Scientist: The target is a putative Se/S carrier protein-like domain-containing protein from Bacillota: MDESNIEKQKDFYILFHNYTEGLKLEALLKQNKIKYVISPTPRKLSSFCGMSIKYQKKDEERIAVLVKEHDIKIEGFFGI

The starting binder is a nanobody, with both chains numbered sequentially: AVQLQASGGGFVQPGGSLRLSCAASGFVFDYYIMGWFRQAPGKEREFVSYITASSGNTYYADSVKGRFTISRDNSKNTVYLQMNSLRAEDTATYYCAKSNGLYDLRRPEEYDYWGQGTQVTVSS

Modelled complex:
Amino acid sequence: MDESNIEKQKDFYILFHNYTEGLKLEALLKQNKIKYVISPTPRKLSSFCGMSIKYQKKDEERIAVLVKEHDIKIEGFFGI
Amino acid sequence: AVQLQASGGGFVQPGGSLRLSCAASGFVFDYYIMGWFRQAPGKEREFVSYITASSGNTYYADSVKGRFTISRDNSKNTVYLQMNSLRAEDTATYYCAKSNGLYDLRRPEEYDYWGQGTQVTVSS
């Protein structure tokens, strides 16, 4: 395994199946003051909804706990 | 700490069935893609199957398609591999793995944590 790939800066995205779950997630992140950006889904991840939420990696576990507590359906957390 | 414990392997005759389980802890299981890989003696670790998080979509290597079924039970933090119509060439150590959210989930390097594996031996 090439260790150099671990050092690359990556952007991180939450993908969801539909806009309804995306809207719920956005409201939750705003309410909890977690930084995010609404972003077009990167082409490499294009098999999901065309909109995604870009987030900071350091917040991932916080977000995962929140989305589980609020039963938000996401496809997962993806770094590119 | 992330832990993945694979179990359910064993000895079986050709044409038989086994069900593998992988119990997960240390992360919010529901939101991560889980995969199964296998490694036979003297061979490279190869992709078997993965299952997506919320949608539960499943993907299979051509060599196991139609015979193996991946599933998950988020209430039990467990991913399963039902293996039917087993063949001698399915003999391998089977590993479950948790994705690190990268692209092309058929590649082992796209997974950041691995179970210890469970041995499946198919022989008459």

Every structure and binding outcome here is computed rather than measured.

Judge the Y32I variant. The binder's Y32, in CDR1, hydrogen-bonds to target E60 and rests against F77. Does predicted binding drop?

Colleague: Yes, it drops steeply, and the binder has no reliable position on the target. Isoleucine lacks both ring and hydroxyl, and probably cannot cover target F77 as an aromatic side chain does. The starting design stays.

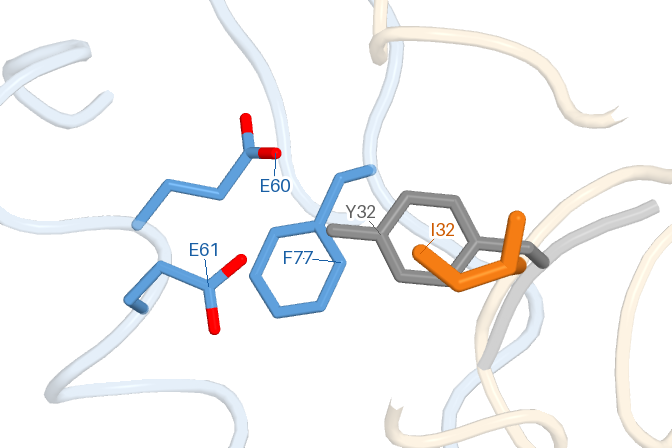
Y32I beside target E60, E61 and F77, with the old side chain gray, the new one orange and target residues blue. Here and below, any dashes link polar atoms that lie close in one sampled model; the text counts only contacts that most of the models share.

Scientist: Does binding survive Y32F with G101K? The binder's Y32 meets target E60 and F77, while its G101, in CDR3, shares a backbone hydrogen bond with target G79.

Colleague: Yes, and it is predicted to improve, making this the best design so far. F32 lies against target E60 and F77, K101 touches target Q9, and the binder shifts. Its N100 now makes the backbone bond to target G79, its L102 trades target K10 for L45 and F78, and its I33 leaves F78. The leucine's more hydrophobic surroundings may help, but this variant cannot separate the two changes.

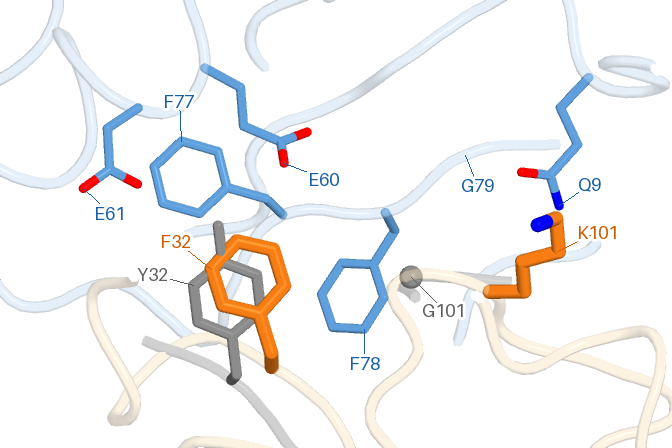
G101K and Y32F with target Q9, E60, E61, F77, F78 and G79.

Scientist: Tell me what adding D30Y and L102I does to affinity. The binder's D30 forms a salt bridge with target K68, and its L102 nestles against target L45 and F78.

Colleague: The pair lowers predicted affinity sharply, leaving no dependable model of the complex. Tyrosine removes the charge that pairs with the lysine, and isoleucine moves a branch closer to the backbone. Either could be responsible.

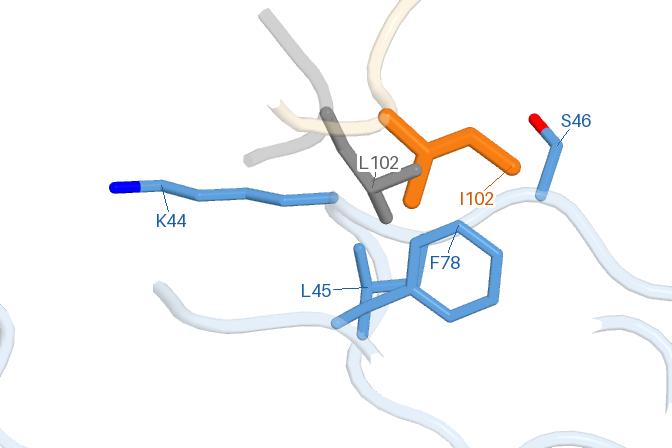
L102I near target K44, L45, S46 and F78.

Scientist: Is N100P likely to be harmful? The binder's N100 hydrogen-bonds to target G79, backbone to backbone.

Colleague: Yes, it is predicted to be very harmful, and no convincing bound arrangement emerges. Proline has no amide hydrogen to donate and restricts the backbone, so it may disrupt that pairing or bend CDR3 out of shape.

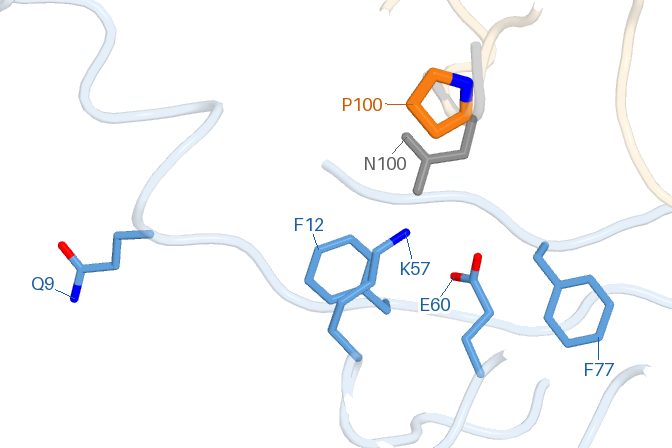
N100P with target Q9, F12, K57, E60 and F77.

Scientist: Is a variant with D30R and A53I worth synthesizing for tighter binding? The binder's D30 pairs with target K68, and its A53, in CDR2, just grazes target E75.

Colleague: No, it is expected to bind far worse, and its placement is uncertain. Arginine would put a positive charge beside the target's lysine, while isoleucine could crowd CDR2. I cannot say which matters more.

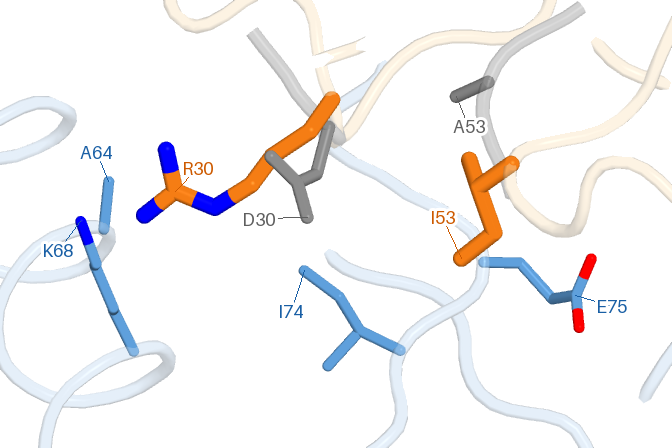
D30R and A53I alongside target A64, K68, I74 and E75.

Scientist: Judge Y31I. The binder's Y31, in CDR1, sits among target A64, V67, K68, I74 and F77. Does binding drop?

Colleague: Yes, predicted binding falls a long way, with no trustworthy pose. The tyrosine spans a largely hydrophobic patch between a helix and a strand of the target. A shorter, branched side chain probably cannot reproduce that fit.

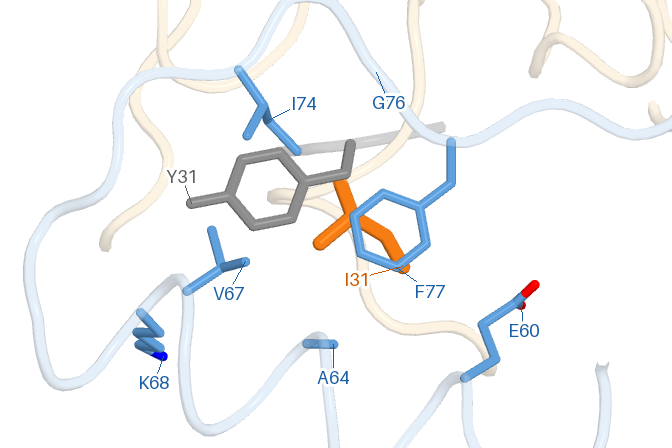
Y31I amid target E60, A64, V67, K68, I74, G76 and F77.

Scientist: Does binding survive V28N intact? The binder's V28, also in CDR1, leans on A64 in the target's helix.

Colleague: No, it weakens greatly in the prediction, and the binder finds no clear seat. Asparagine is close to valine in size but polar. Its amide would likely have to shed water to face a methyl group that offers no hydrogen bond in return.

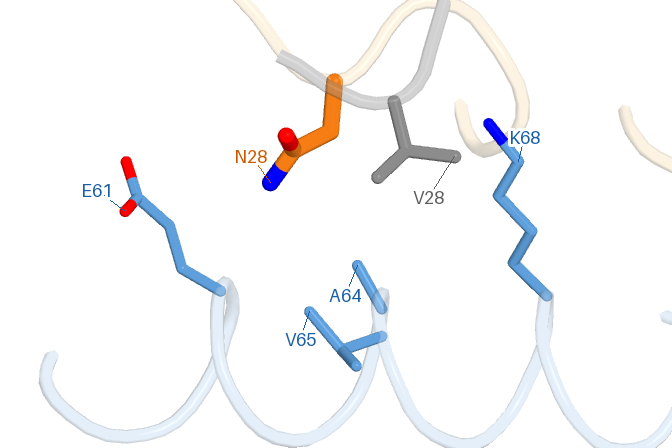
V28N next to target E61, A64, V65 and K68.

Scientist: Tell me what K101T does to affinity. The binder's K101 lies against target Q9.

Colleague: It lowers the computed affinity, so lysine stays. T101 only brushes target G79, and a new contact between binder Y103 and target I80 does not compensate. Lysine's reach may matter, or threonine's branching may suit the loop less well.

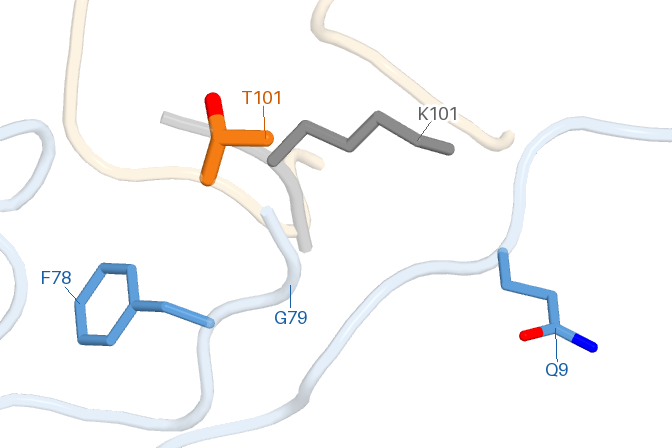
K101T with target Q9, F78 and G79.

Scientist: Is Y31F likely to be harmful? Again, the binder's tyrosine touches target A64, V67, K68, I74 and F77.

Colleague: Yes, the predicted harm is large, and the complex cannot be placed reliably, although only a hydroxyl is removed. In the starting design, Y31 hydrogen-bonds to the backbone of target V67 and K68, so the hydroxyl may anchor the ring. Those bonds are not evident in the best design so far, which makes that explanation tentative.

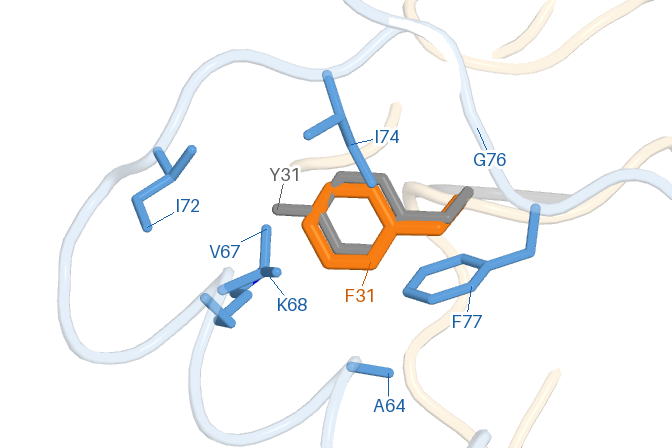
Y31F among target A64, V67, K68, I72, I74, G76 and F77.

Scientist: Is L102V worth synthesizing if I want tighter binding? The binder's L102 contacts target L45 and F78.

Colleague: No, it is predicted to bind much worse, without a well-defined pose. Valine is still hydrophobic, but it is shorter and branches earlier. Reaching both target residues probably takes leucine's length and shape.

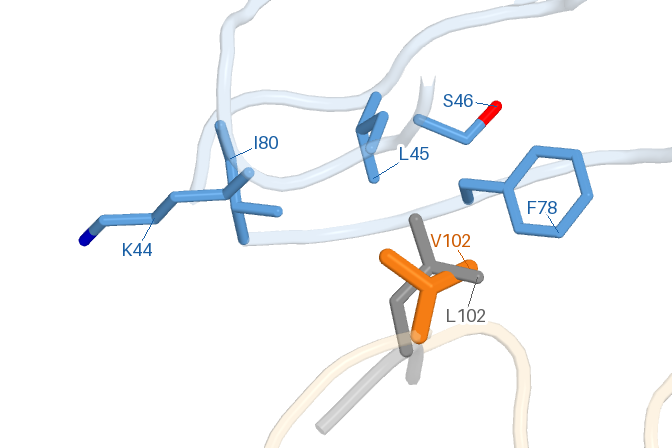
L102V beside target K44, L45, S46, F78 and I80.

Scientist: Judge D112E. The binder's D112, in CDR3, has no consistent contact with the target. Does binding drop?

Colleague: No, predicted binding climbs, and D112E joins Y32F and G101K in the best design so far. E112 makes no lasting contact either, so the contacts do not explain the gain. Carrying the same charge on a longer side chain might influence how CDR3 sits.

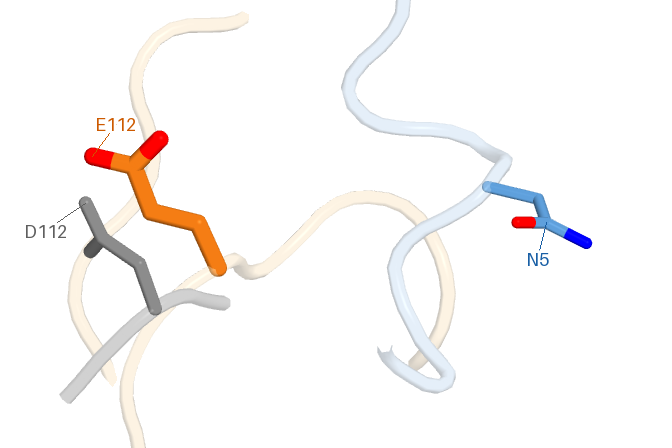
D112E shown with target N5.

Scientist: Does binding survive Y103D intact? The binder's Y103, in CDR3, rests on target K44.

Colleague: No, modelled binding weakens, even though D103 forms salt bridges with target K10 and K44. Binder V28 also reaches target V65 and K68, and binder N100 hydrogen-bonds to target E60. However, the binder's D30 loses its packing against target K68, and its Y31 and S54 lose hydrogen bonds to the target backbone at K68 and I74. Salt bridges compete with water and may not repay those losses or the missing ring.

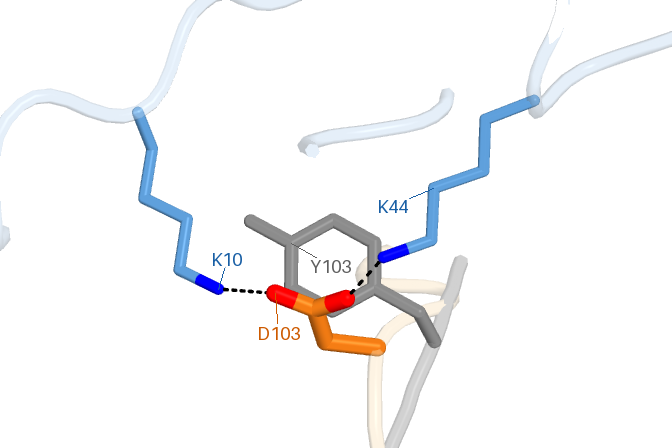
Y103D near target K10 and K44, with the old binder laid onto the new pose.

Scientist: Tell me what Y31A with S55T does to affinity. The binder's Y31 touches target A64, V67, K68, I74 and F77 and bonds to the K68 backbone. Its S55, in CDR2, hydrogen-bonds to target E75.

Colleague: Together they lower predicted affinity greatly. A31 keeps only target A64 and F77. The binder shifts, with T55 lying along target K73, I74 and E75 and hydrogen-bonding to the latter two. Binder A53 and S54 gain backbone bonds there, and binder V28 meets target K68. Meanwhile the binder's S54 no longer presses on target E75, its N100 loses the G79 bond, and its L102 leaves L45. Extra CDR2 bonds apparently cannot offset a vacated patch and a loosened CDR3, though neither change is isolated.

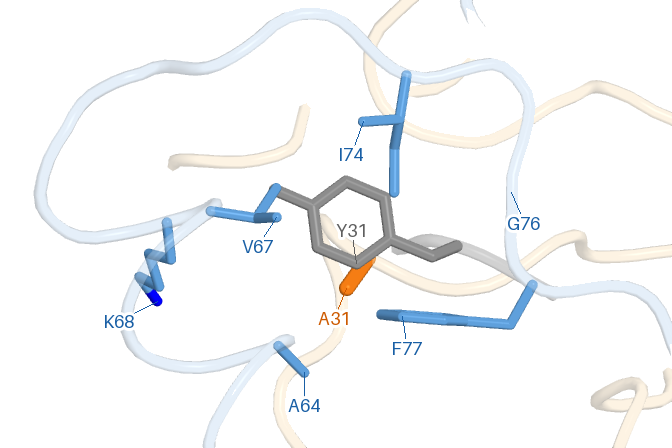
Y31A with target A64, V67, K68, I74, G76 and F77.

Scientist: Is Y31M with S55Q likely to be harmful? The binder's Y31 occupies that same patch between target A64 and F77, and its S55 bonds to target E75.

Colleague: Yes, it is expected to be severely harmful, and no credible pose results. Flexible methionine lacks the ring and hydroxyl, which fits the other losses at this position. The longer glutamine could contribute too.

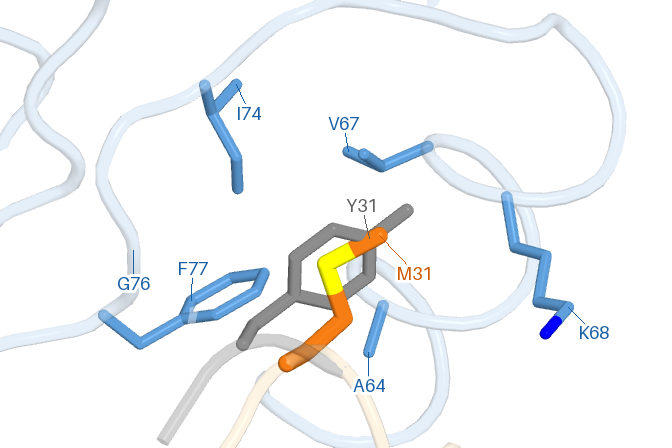
Y31M surrounded by target A64, V67, K68, I74, G76 and F77.

Scientist: Is A53P worth synthesizing for tighter binding? The binder's A53 makes only glancing contact with target E75.

Colleague: No, it is predicted to bind worse. P53 meets target F78, binder V28 adds target V65 and K68, and binder N100 touches target F12. But binder Y31 loses its hydrogen bond to the target's K68 backbone. That loss, or strain from proline in CDR2, may outweigh the added packing.

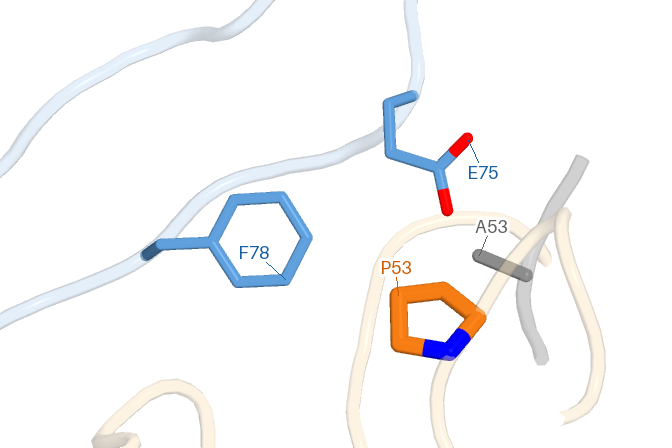
A53P beside target E75 and F78.

Scientist: Judge L102F with Y103R. The binder's L102 now sits against target L45, F48 and F78, and its Y103 against target K44. Does binding drop?

Colleague: Yes, computed binding drops heavily. F102 gains a backbone bond to target G79 but keeps only L45 of those partners, and R103 scarcely reaches target I80. Binder V28 gains target V65 and K68, while the binder's D30 packing and Y31 hydrogen bond at K68 disappear. Binder K98 also comes close to target K57. Poorer hydrophobic fit and repulsion between positive charges are both plausible, and neither change can be singled out.

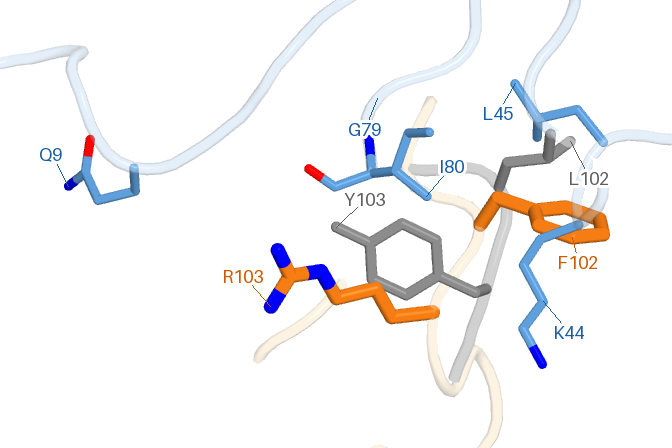
L102F and Y103R with target Q9, K44, L45, G79 and I80, the old binder laid onto the new pose.

Scientist: Does binding survive F32Y intact? The binder's F32 lies against target E60 and F77.

Colleague: Yes, and predicted binding improves, so the change is kept. Y32 retains both contacts and restores the hydrogen bond to target E60. Binder V28 adds target V65 and K68, and binder S54 bonds to the target's E75 backbone. The ring probably supplies the packing while the hydroxyl engages the carboxylate. This suggests that G101K drove the earlier gain it shared with Y32F.

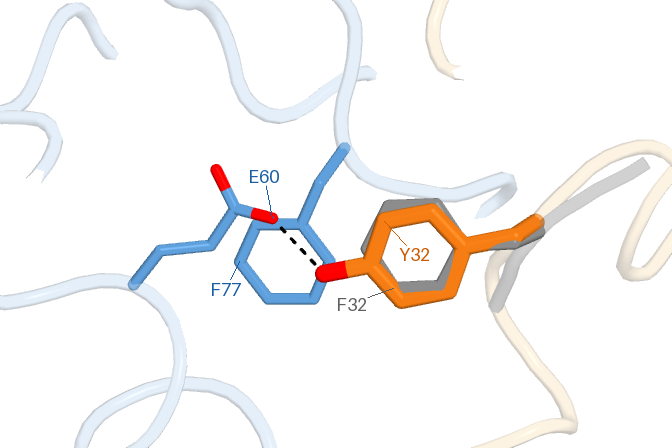
F32Y next to target E60 and F77.

Scientist: Which design is best overall?

Colleague: That one, which differs from the start only by G101K and D112E. It has a confidently modelled interface and is predicted to bind far better than the starting design: AVQLQASGGGFVQPGGSLRLSCAASGFVFDYYIMGWFRQAPGKEREFVSYITASSGNTYYADSVKGRFTISRDNSKNTVYLQMNSLRAEDTATYYCAKSNKLYDLRRPEEYEYWGQGTQVTVSS

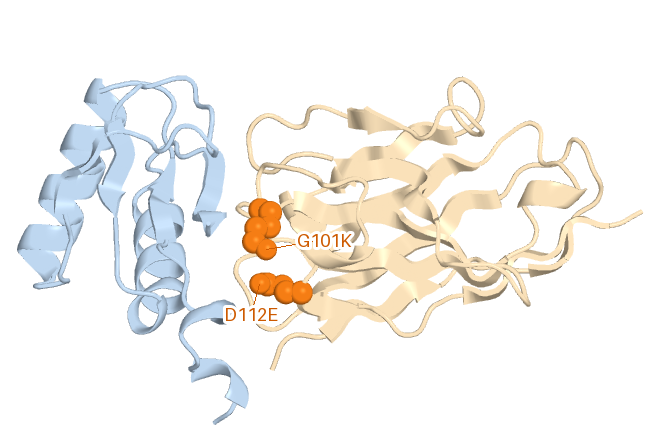
The whole final complex, with the target pale blue, the binder pale orange and the side chains changed by G101K and D112E as orange spheres.

Scientist: So what does this target want from a binder?

Colleague: In CDR1, the predictions favor two tyrosines: Y31 in the target patch formed by A64, V67, K68, I74 and F77, and Y32 bridging target E60 and F77. Even phenylalanine does worse at either position. They also favor hydrophobic V28 against the target helix. Acidic D30 complements target K68, although it is only ever changed alongside another residue. In CDR2, small A53, S54 and S55 fit along target I74 and E75, with the serines supplying hydrogen bonds.

In CDR3, the predictions favor an N100 backbone free to pair with target G79, leucine at 102 against target L45 and F78, and tyrosine at 103 against target K44 and L45. Lysine is preferred at 101, where it ends up touching target G79 and the similarly charged K10, so charge pairing is an unlikely reason. Glutamate is preferred at 112, for reasons the contacts do not reveal.

They argue against proline at binder positions 53 and 100, a polar amide at 28, shorter branched replacements for Y31, Y32, K101 or L102, and trading the Y103 ring for a charge, even when new salt bridges appear.